Editing an antibody against a Lactococcus Ig domain-containing protein

The target is an Ig domain-containing protein from Lactococcus, possibly just one domain of it: MESLKISLINLSNGLTNSNSHIQYQGYVQNIGWQNPVQDGTIAGTIGNNLRLEALKINLTGNISKYFSISYRAHVENIGWEPFVTDGIISGTVGKGLRIEAIEIQITLK

The starting antibody Fv, with its heavy and light chains each numbered sequentially: VH: QVKLVESGGGVVQPGRSLRLSCEASGFTFSDKGLHWVRQAPGKGLEWVAVIGPDNEFKYYADSVKGRFTISRDNSKNTVFMQMDSLRAEDTAVYYCHRYYLLRDYLEDYWGQGTLVTVSS VL: DIQMTQSPSTLSASVGDRVTITCRASQFHRNRSAWYQQKPGKAPKLLIYKASNLESGVPSRFSGSGSETHFTLTISSLQPDDVATYYCQETGLVSRTFGQGTKVEIK

Folding the sequences together gives this model.
Amino acid sequence: MESLKISLINLSNGLTNSNSHIQYQGYVQNIGWQNPVQDGTIAGTIGNNLRLEALKINLTGNISKYFSISYRAHVENIGWEPFVTDGIISGTVGKGLRIEAIEIQITLK
Amino acid sequence: QVKLVESGGGVVQPGRSLRLSCEASGFTFSDKGLHWVRQAPGKGLEWVAVIGPDNEFKYYADSVKGRFTISRDNSKNTVFMQMDSLRAEDTAVYYCHRYYLLRDYLEDYWGQGTLVTVSS
Amino acid sequence: DIQMTQSPSTLSASVGDRVTITCRASQFHRNRSAWYQQKPGKAPKLLIYKASNLESGVPSRFSGSGSETHFTLTISSLQPDDVATYYCQETGLVSRTFGQGTKVEIK
Repeated sequence: MESLKISLINLSNGLTNSNSHIQYQGYVQNIGWQNPVQDGTIAGTIGNNLRLEALKINLTGNISKYFSISYRAHVENIGWEPFVTDGIISGTVGKGLRIEAIEIQITLK
Repeated sequence: QVKLVESGGGVVQPGRSLRLSCEASGFTFSDKGLHWVRQAPGKGLEWVAVIGPDNEFKYYADSVKGRFTISRDNSKNTVFMQMDSLRAEDTAVYYCHRYYLLRDYLEDYWGQGTLVTVSS
Repeated sequence: DIQMTQSPSTLSASVGDRVTITCRASQFHRNRSAWYQQKPGKAPKLLIYKASNLESGVPSRFSGSGSETHFTLTISSLQPDDVATYYCQETGLVSRTFGQGTKVEIK
């Protein structure tokens, strides 16, 4: 995996959307941590053959008042890591191992 | 010890109103949502409503929209359900329910229920 | 919203029998299914969460399995204490959805 996008989609009338964001940050081969991005902006790179090796995800704004987020990465040669929350690193730093997949869960508080 | 205690059930005529209360103890109430789940006599469980940690996030089953209002008072550790324009089909035991699952952390708490009977 | 279709509605079996209850969800939902046991006059009791995780204090004869939209609750050897109504449950984003229930009886 070299890049990804993550977006919140209007799911129901029960969500307050005007100030709800999903923020994420990638650790990229030869670059290190990129600046955080949000709401469908690319984390990682395209066409540079650079690994996305680690990821942080958190909710901000209104959605963070009502929902918790959990996620995990499937890492090259390791498999699925344990679930983490709210900006905790998933993946590895400084080991040259790519993220192969991610799983994201959101649950009501 | 976590405890949820419902109150406010009773016998009322159709078209009348009742207010249910659910008092919580034994856990941090102010950052947690709660649900109402009902069960008509001899029938299955039906989800009714949820309220988030404040009075702004609320969601209802279609069967009760416009008639029921969920609310909370965090200073009293209490969730309320105002039930207006009651119908015979609203006759049920009403449970207050806490459900939360994130990673390996689970909260699953039920009250004893309070009976609402709507009959002529 | 997720819709749950549970079968059978009623199940009669002998003590010691293996019994299986099935539940089908209308949408894909990994590891969020649960199974509840309810005896008359009591609140539901959680048996299984995350499709296959046994809640603390639940006898090991209970097990859950399934993936995507198909889930099962199995009692490997039915006991008299297992006479109850069983509900599957899935969590939507804000709502909870229960199956219609399966009443388990002993012949």

All the structures and outcomes described here were computed, and none was measured in an experiment.

The first candidate was heavy D31E, in CDR-H1, where the aspartate only grazed target K109. Predicted binding was essentially unchanged. The glutamate grazed the same lysine, so a longer side chain with the same charge apparently found nothing more to hold.

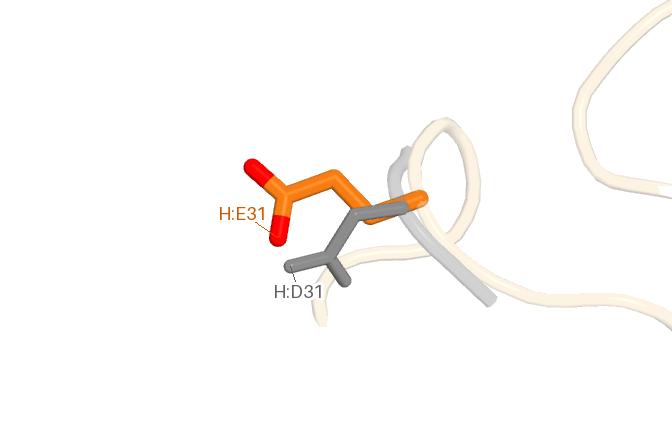
Heavy D31E, with the old side chain in gray and the new one in orange; target residues are blue in these close-ups, but none is near enough to appear here. Each close-up shows one of several predicted models, with close polar atoms joined by dashes; a bond that most other predictions lack is treated as absent in the text.

Next came heavy E56D, in CDR-H2, shortening a glutamate that brushed target Y66. The edit was predicted to weaken binding greatly, and the starting design remained the running best. The complex could no longer be modelled with confidence, a result that so faint an original contact does not explain.

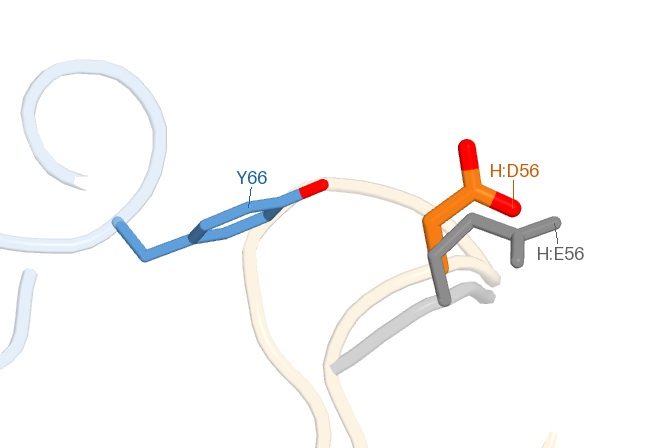
Heavy E56D beside target Y66.

Light T91A changed a CDR-L3 threonine that had no consistent contact with the target. The modelled interaction got stronger, and this became the running best. The alanine made no steady contact either, but other residues shifted. Heavy L101 gained a backbone hydrogen bond to target T107, light N31 bonded to target E103, and light L93 settled against target I106, while heavy R103 lost its bond to the backbone of target F83. The effect was probably indirect, with the smaller side chain letting nearby loops sit differently.

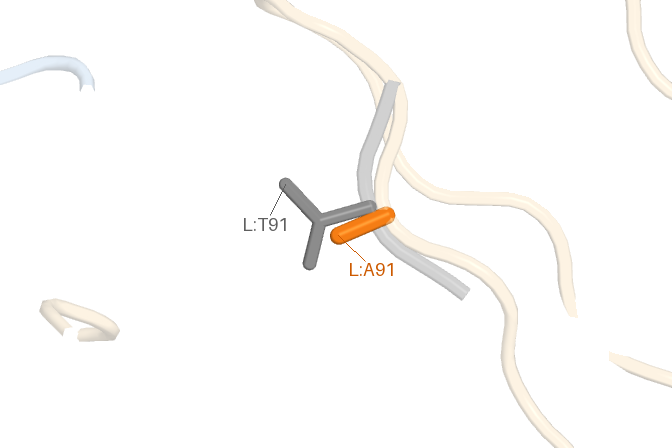
Light T91A, with no target residue near enough to be drawn.

The following candidate was heavy G33E + Y59H. Heavy G33, in CDR-H1, shared a backbone-to-backbone hydrogen bond with target K109, and heavy Y59, in CDR-H2, lay just within reach of target N13. The result was a large predicted loss, and the pair was dropped. No reliable bound arrangement emerged. A long, charged side chain may fit poorly where a glycine had approached the target so closely, but the histidine could also have been responsible.

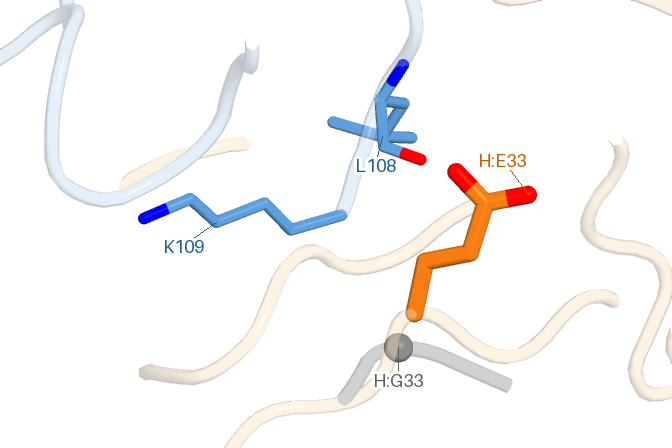
Heavy G33E with target L108 and K109.

Heavy G33S + P53I revisited that glycine and also replaced a CDR-H2 proline resting against target Y66 and K109. Together the edits were predicted to strengthen binding, and both joined light T91A in the running best. The serine kept the backbone bond to target K109, added another hydrogen bond to that residue's backbone, and touched target L108. The isoleucine lay against target K65 and Y66. Elsewhere, heavy R103 gained a backbone bond to target Q105, and light L93 lost contact with target I106. A small hydroxyl plausibly suits the exposed backbone at the end of the target chain, and a branched hydrocarbon suits a tyrosine ring and a lysine's stem. Neither edit was tried alone, so the credit cannot be divided.

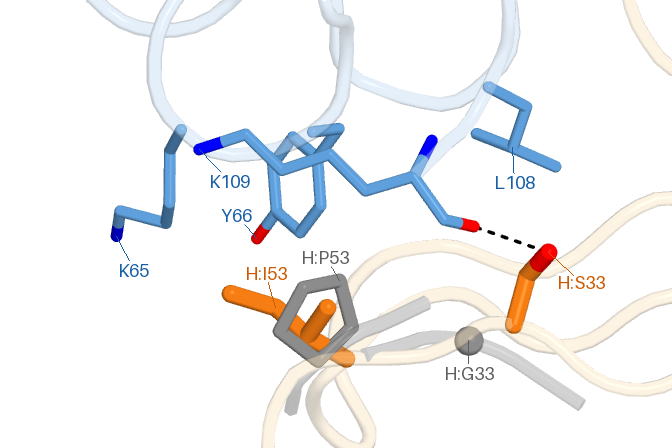
Heavy P53I + G33S with target K65, Y66, L108 and K109.

Heavy E56D was then tried on this updated design, where the glutamate still only skimmed target Y66. This time it was predicted to be tolerated, with no advantage, and the running best stayed as it was. The aspartate skimmed the same ring, and heavy Y59 gained a hydrogen bond to the backbone of target N13. The contrast with the earlier attempt suggests that an edit's effect can depend on the rest of the design, perhaps because the intervening edits had steadied the modelled complex.

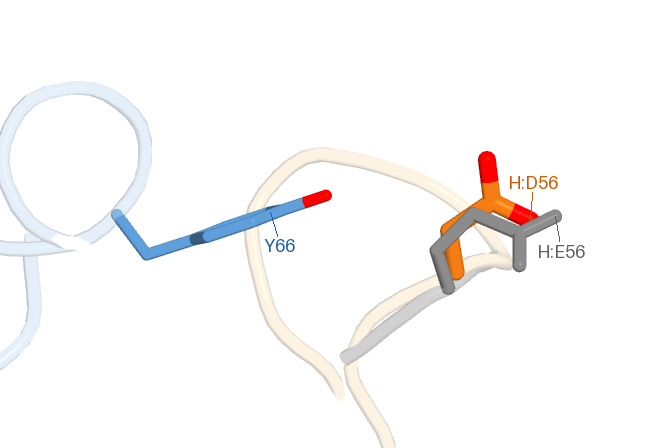
Heavy E56D on the updated design, next to target Y66.

Light N31Y put an aromatic ring in CDR-L1, where the asparagine was then in only marginal contact with target E103 and Q105. The predicted effect was neutral, and the edit was not kept. The tyrosine leaned on target Q105 and hydrogen-bonded to it. New polar contacts can bring little net return, since both partners must give up bonds to water.

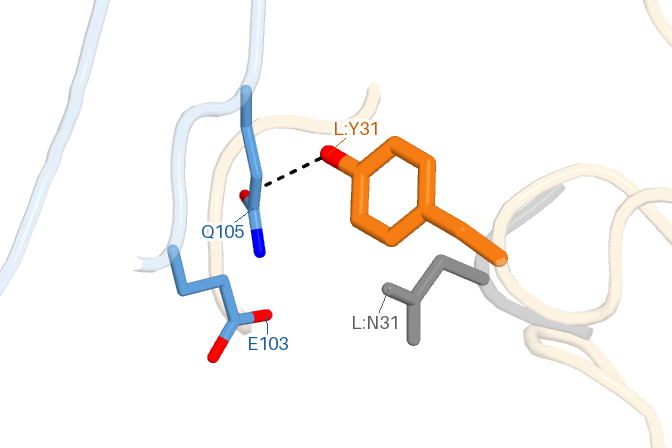
Light N31Y with target E103 and Q105.

Heavy R103G removed an entire side chain from CDR-H3. The arginine had lain against target S70 and F83, with a hydrogen bond to the F83 backbone and another from its own backbone to target Q105. This was a predicted gain, and it was carried into the running best. The glycine retained only the bond to target Q105, but heavy D104 now met target F83, and light L93 returned to target I106. The likely explanation is that the backbone did the useful work here, and that removing a bulky side chain let its neighbors fit more closely.

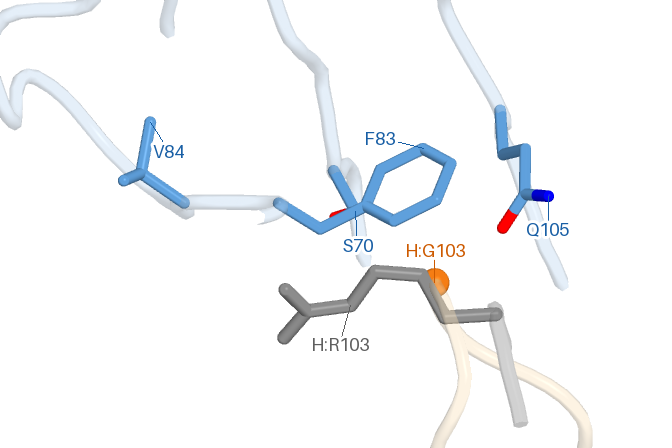
Heavy R103G with target S70, F83, V84 and Q105.

Heavy D54M altered a CDR-H2 aspartate that formed a salt bridge with target K65 and both touched and hydrogen-bonded to target Y66. The modelled interaction got weaker, so the aspartate stayed. Methionine still rested on target Y66, but the salt bridge and hydrogen bond were gone, and heavy I53 lost its contact with target K65. This spot appears to need the carboxylate, which can pair with a lysine's charge and accept a tyrosine's hydrogen bond as a greasy side chain cannot.

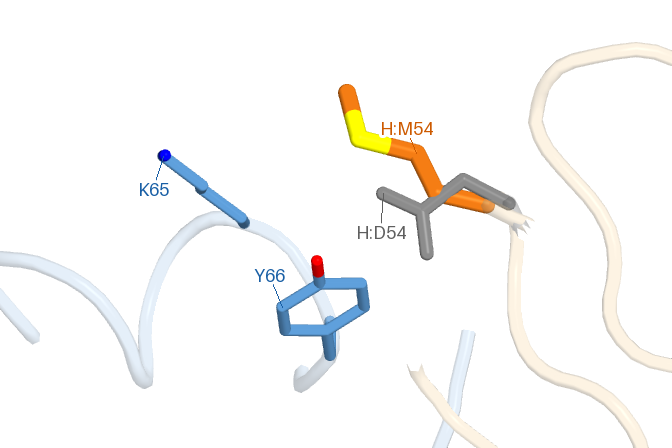
Heavy D54M with target K65 and Y66.

The next candidate combined heavy Y100W + light N31H. Heavy Y100, in CDR-H3, hydrogen-bonded to target S68 and lay across that serine and target T107, L108 and K109. In this running best, light N31 bonded to target E103. Predicted binding hardly moved, and neither edit was adopted. The tryptophan gave up target S68, stayed against T107 and K109, and bonded to the L108 backbone. The histidine bonded to target Q105 in place of E103. Each seems to have traded one partner for another, though opposing effects could also have cancelled.

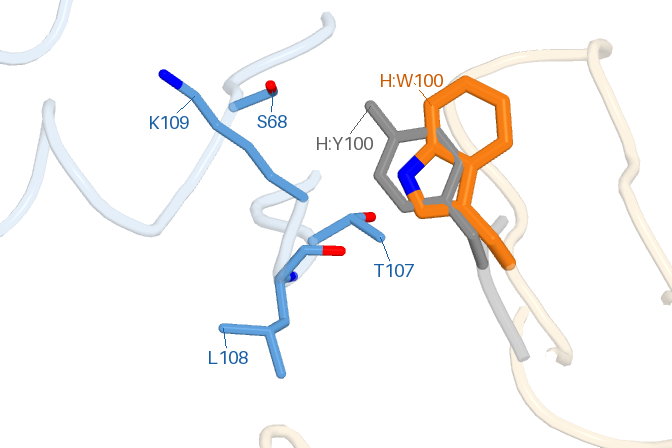
Heavy Y100W with target S68, T107, L108 and K109.

Heavy I53L moved the branch point of the side chain lying against target K65 and Y66. The swap was predicted to make little difference, and isoleucine was retained. Leucine reached the same residues, which suggests that this patch accepts a hydrocarbon of that size in either shape.

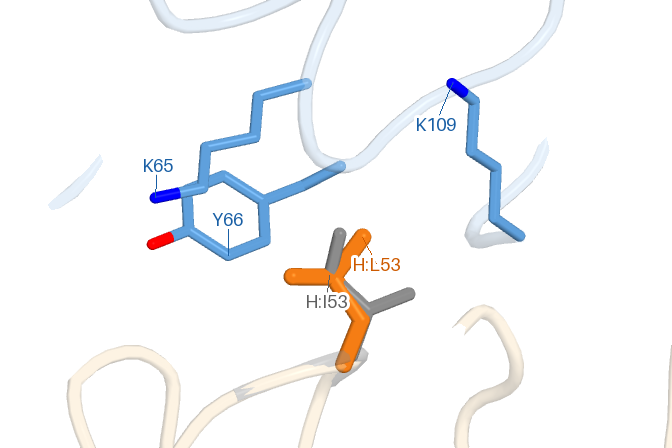
Heavy I53L with target K65, Y66 and K109.

Then came heavy S33D + light V94I. The serine touched target L108 and made its hydrogen bonds to the K109 backbone, while the CDR-L3 valine had only glancing contact with target F67. The pair was predicted to be severely damaging and was set aside. The aspartate kept the L108 contact and the backbone-to-backbone bond but lost the serine's extra bond, and the isoleucine merely brushed target S12, N13, F67 and L108. Farther off, heavy I53 and D54 lost their hold on target K65, and heavy L101 lost its bond to target T107.

Both candidates with an acid at heavy 33 had now brought large predicted losses. A carboxylate cannot donate a hydrogen bond as serine does, and it may be repelled by the target's terminal carboxylate at K109. Each acid came with a second edit, however, so this remains an inference.

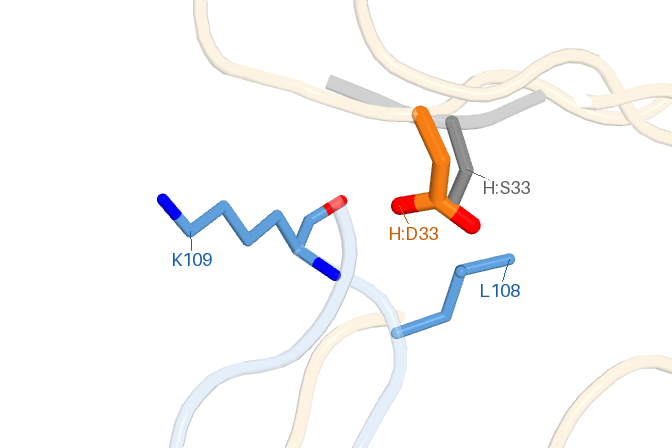
Heavy S33D with target L108 and K109.

Light K50T shortened a CDR-L2 lysine at the fringe of target F83 and Q105. There was no clear predicted gain or loss, and the running best was unchanged. The threonine had no lasting contact with the target, so the lysine's faint contacts probably contributed little.

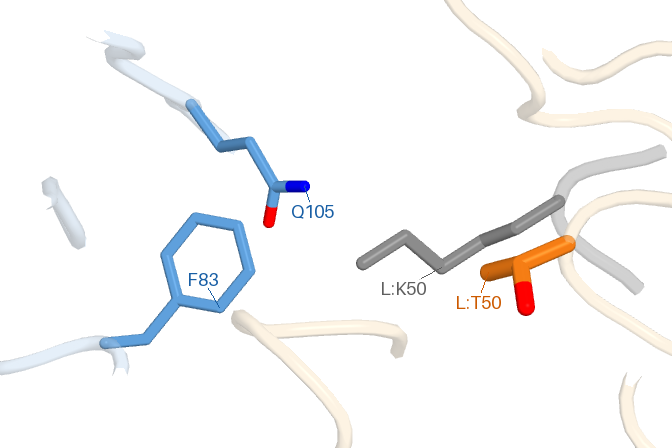
Light K50T with target F83 and Q105.

Heavy F57E put a charge in place of a CDR-H2 ring nestled among target L15, Y66, F67 and L108. The modelled interaction stayed about as strong, and the phenylalanine was kept. The glutamate touched only target Y66, while heavy V50 picked up contact with target L108. That may have compensated in part, but the contacts do not fully explain why losing so much hydrophobic packing mattered so little.

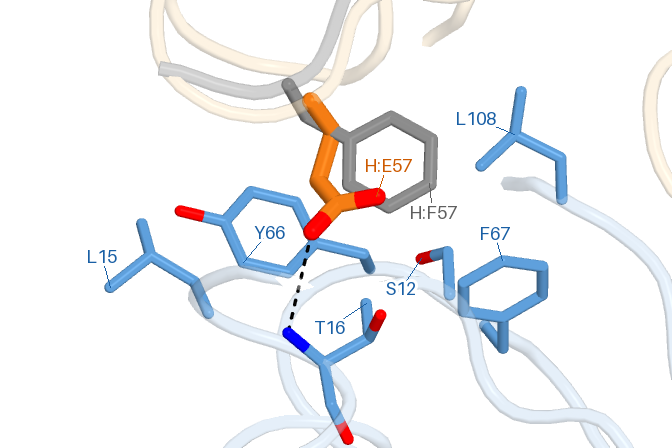
Heavy F57E with target S12, L15, T16, Y66, F67 and L108.

Heavy L102H changed a CDR-H3 leucine that spanned target S68, I69, S70 and T85. It was predicted to be tolerated without improving binding, and was not carried forward. The histidine hydrogen-bonded to target S68 and stayed against I69 and S70, but it let go of T85, and heavy Y100 no longer rested on target S68. On this hydroxyl-rich surface, a new polar bond may have roughly paid for the lost packing.

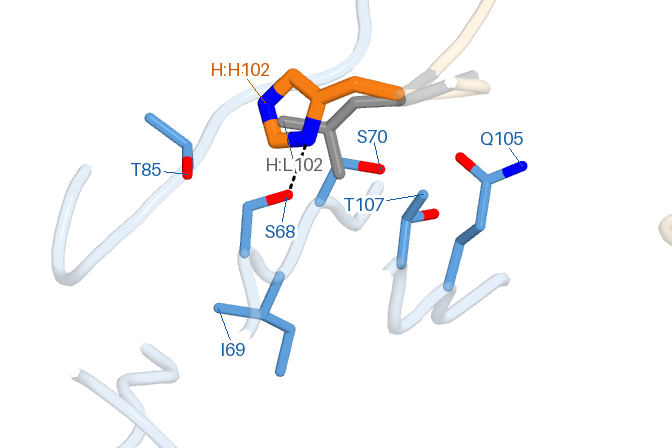
Heavy L102H with target S68, I69, S70, T85, Q105 and T107.

The best design overall carried light T91A and heavy G33S + P53I + R103G. It was predicted to bind far more strongly than the start, although the modelled interface was only moderately confident.

Its sequence: VH: QVKLVESGGGVVQPGRSLRLSCEASGFTFSDKSLHWVRQAPGKGLEWVAVIGIDNEFKYYADSVKGRFTISRDNSKNTVFMQMDSLRAEDTAVYYCHRYYLLGDYLEDYWGQGTLVTVSS VL: DIQMTQSPSTLSASVGDRVTITCRASQFHRNRSAWYQQKPGKAPKLLIYKASNLESGVPSRFSGSGSETHFTLTISSLQPDDVATYYCQEAGLVSRTFGQGTKVEIK

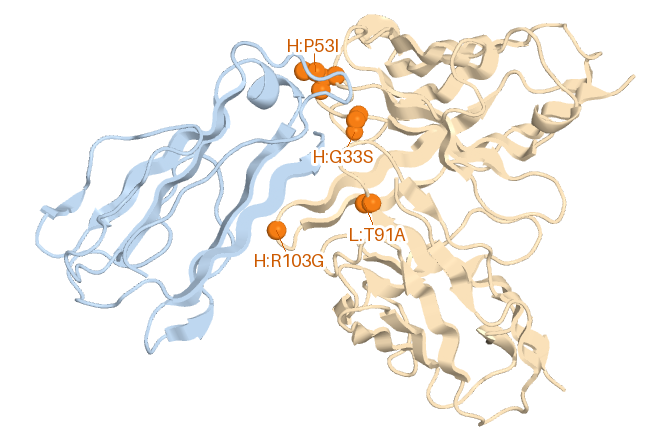
The final complex, with the target in pale blue, the binder in pale orange and the side chains that differ from the start as orange spheres.

The predictions favor a binder that hydrogen-bonds along the target's last strand and chain end. Heavy G103 and L101 used their backbones to reach target Q105 and T107, while heavy S33 and R98 held the backbone of target K109, an end that might not be free in a longer protein. Heavy Y100 covered target S68 and T107 through K109. Around this core, the models prefer small side chains: glycine over arginine at heavy 103, alanine over threonine at light 91, and serine at heavy 33, at least alongside isoleucine at heavy 53.

At target K65 and Y66, the predictions favor aspartate at heavy 54 beside isoleucine or leucine at heavy 53. Heavy 57 and 102 made broad contacts yet accepted polar replacements, and the edits at heavy 31, light 31 and light 50 offered no predicted gain. The changes to avoid are a hydrophobic replacement for heavy D54 and, probably, an acid at heavy 33, while heavy E56D deserves caution because its predicted effect varied with the surrounding design.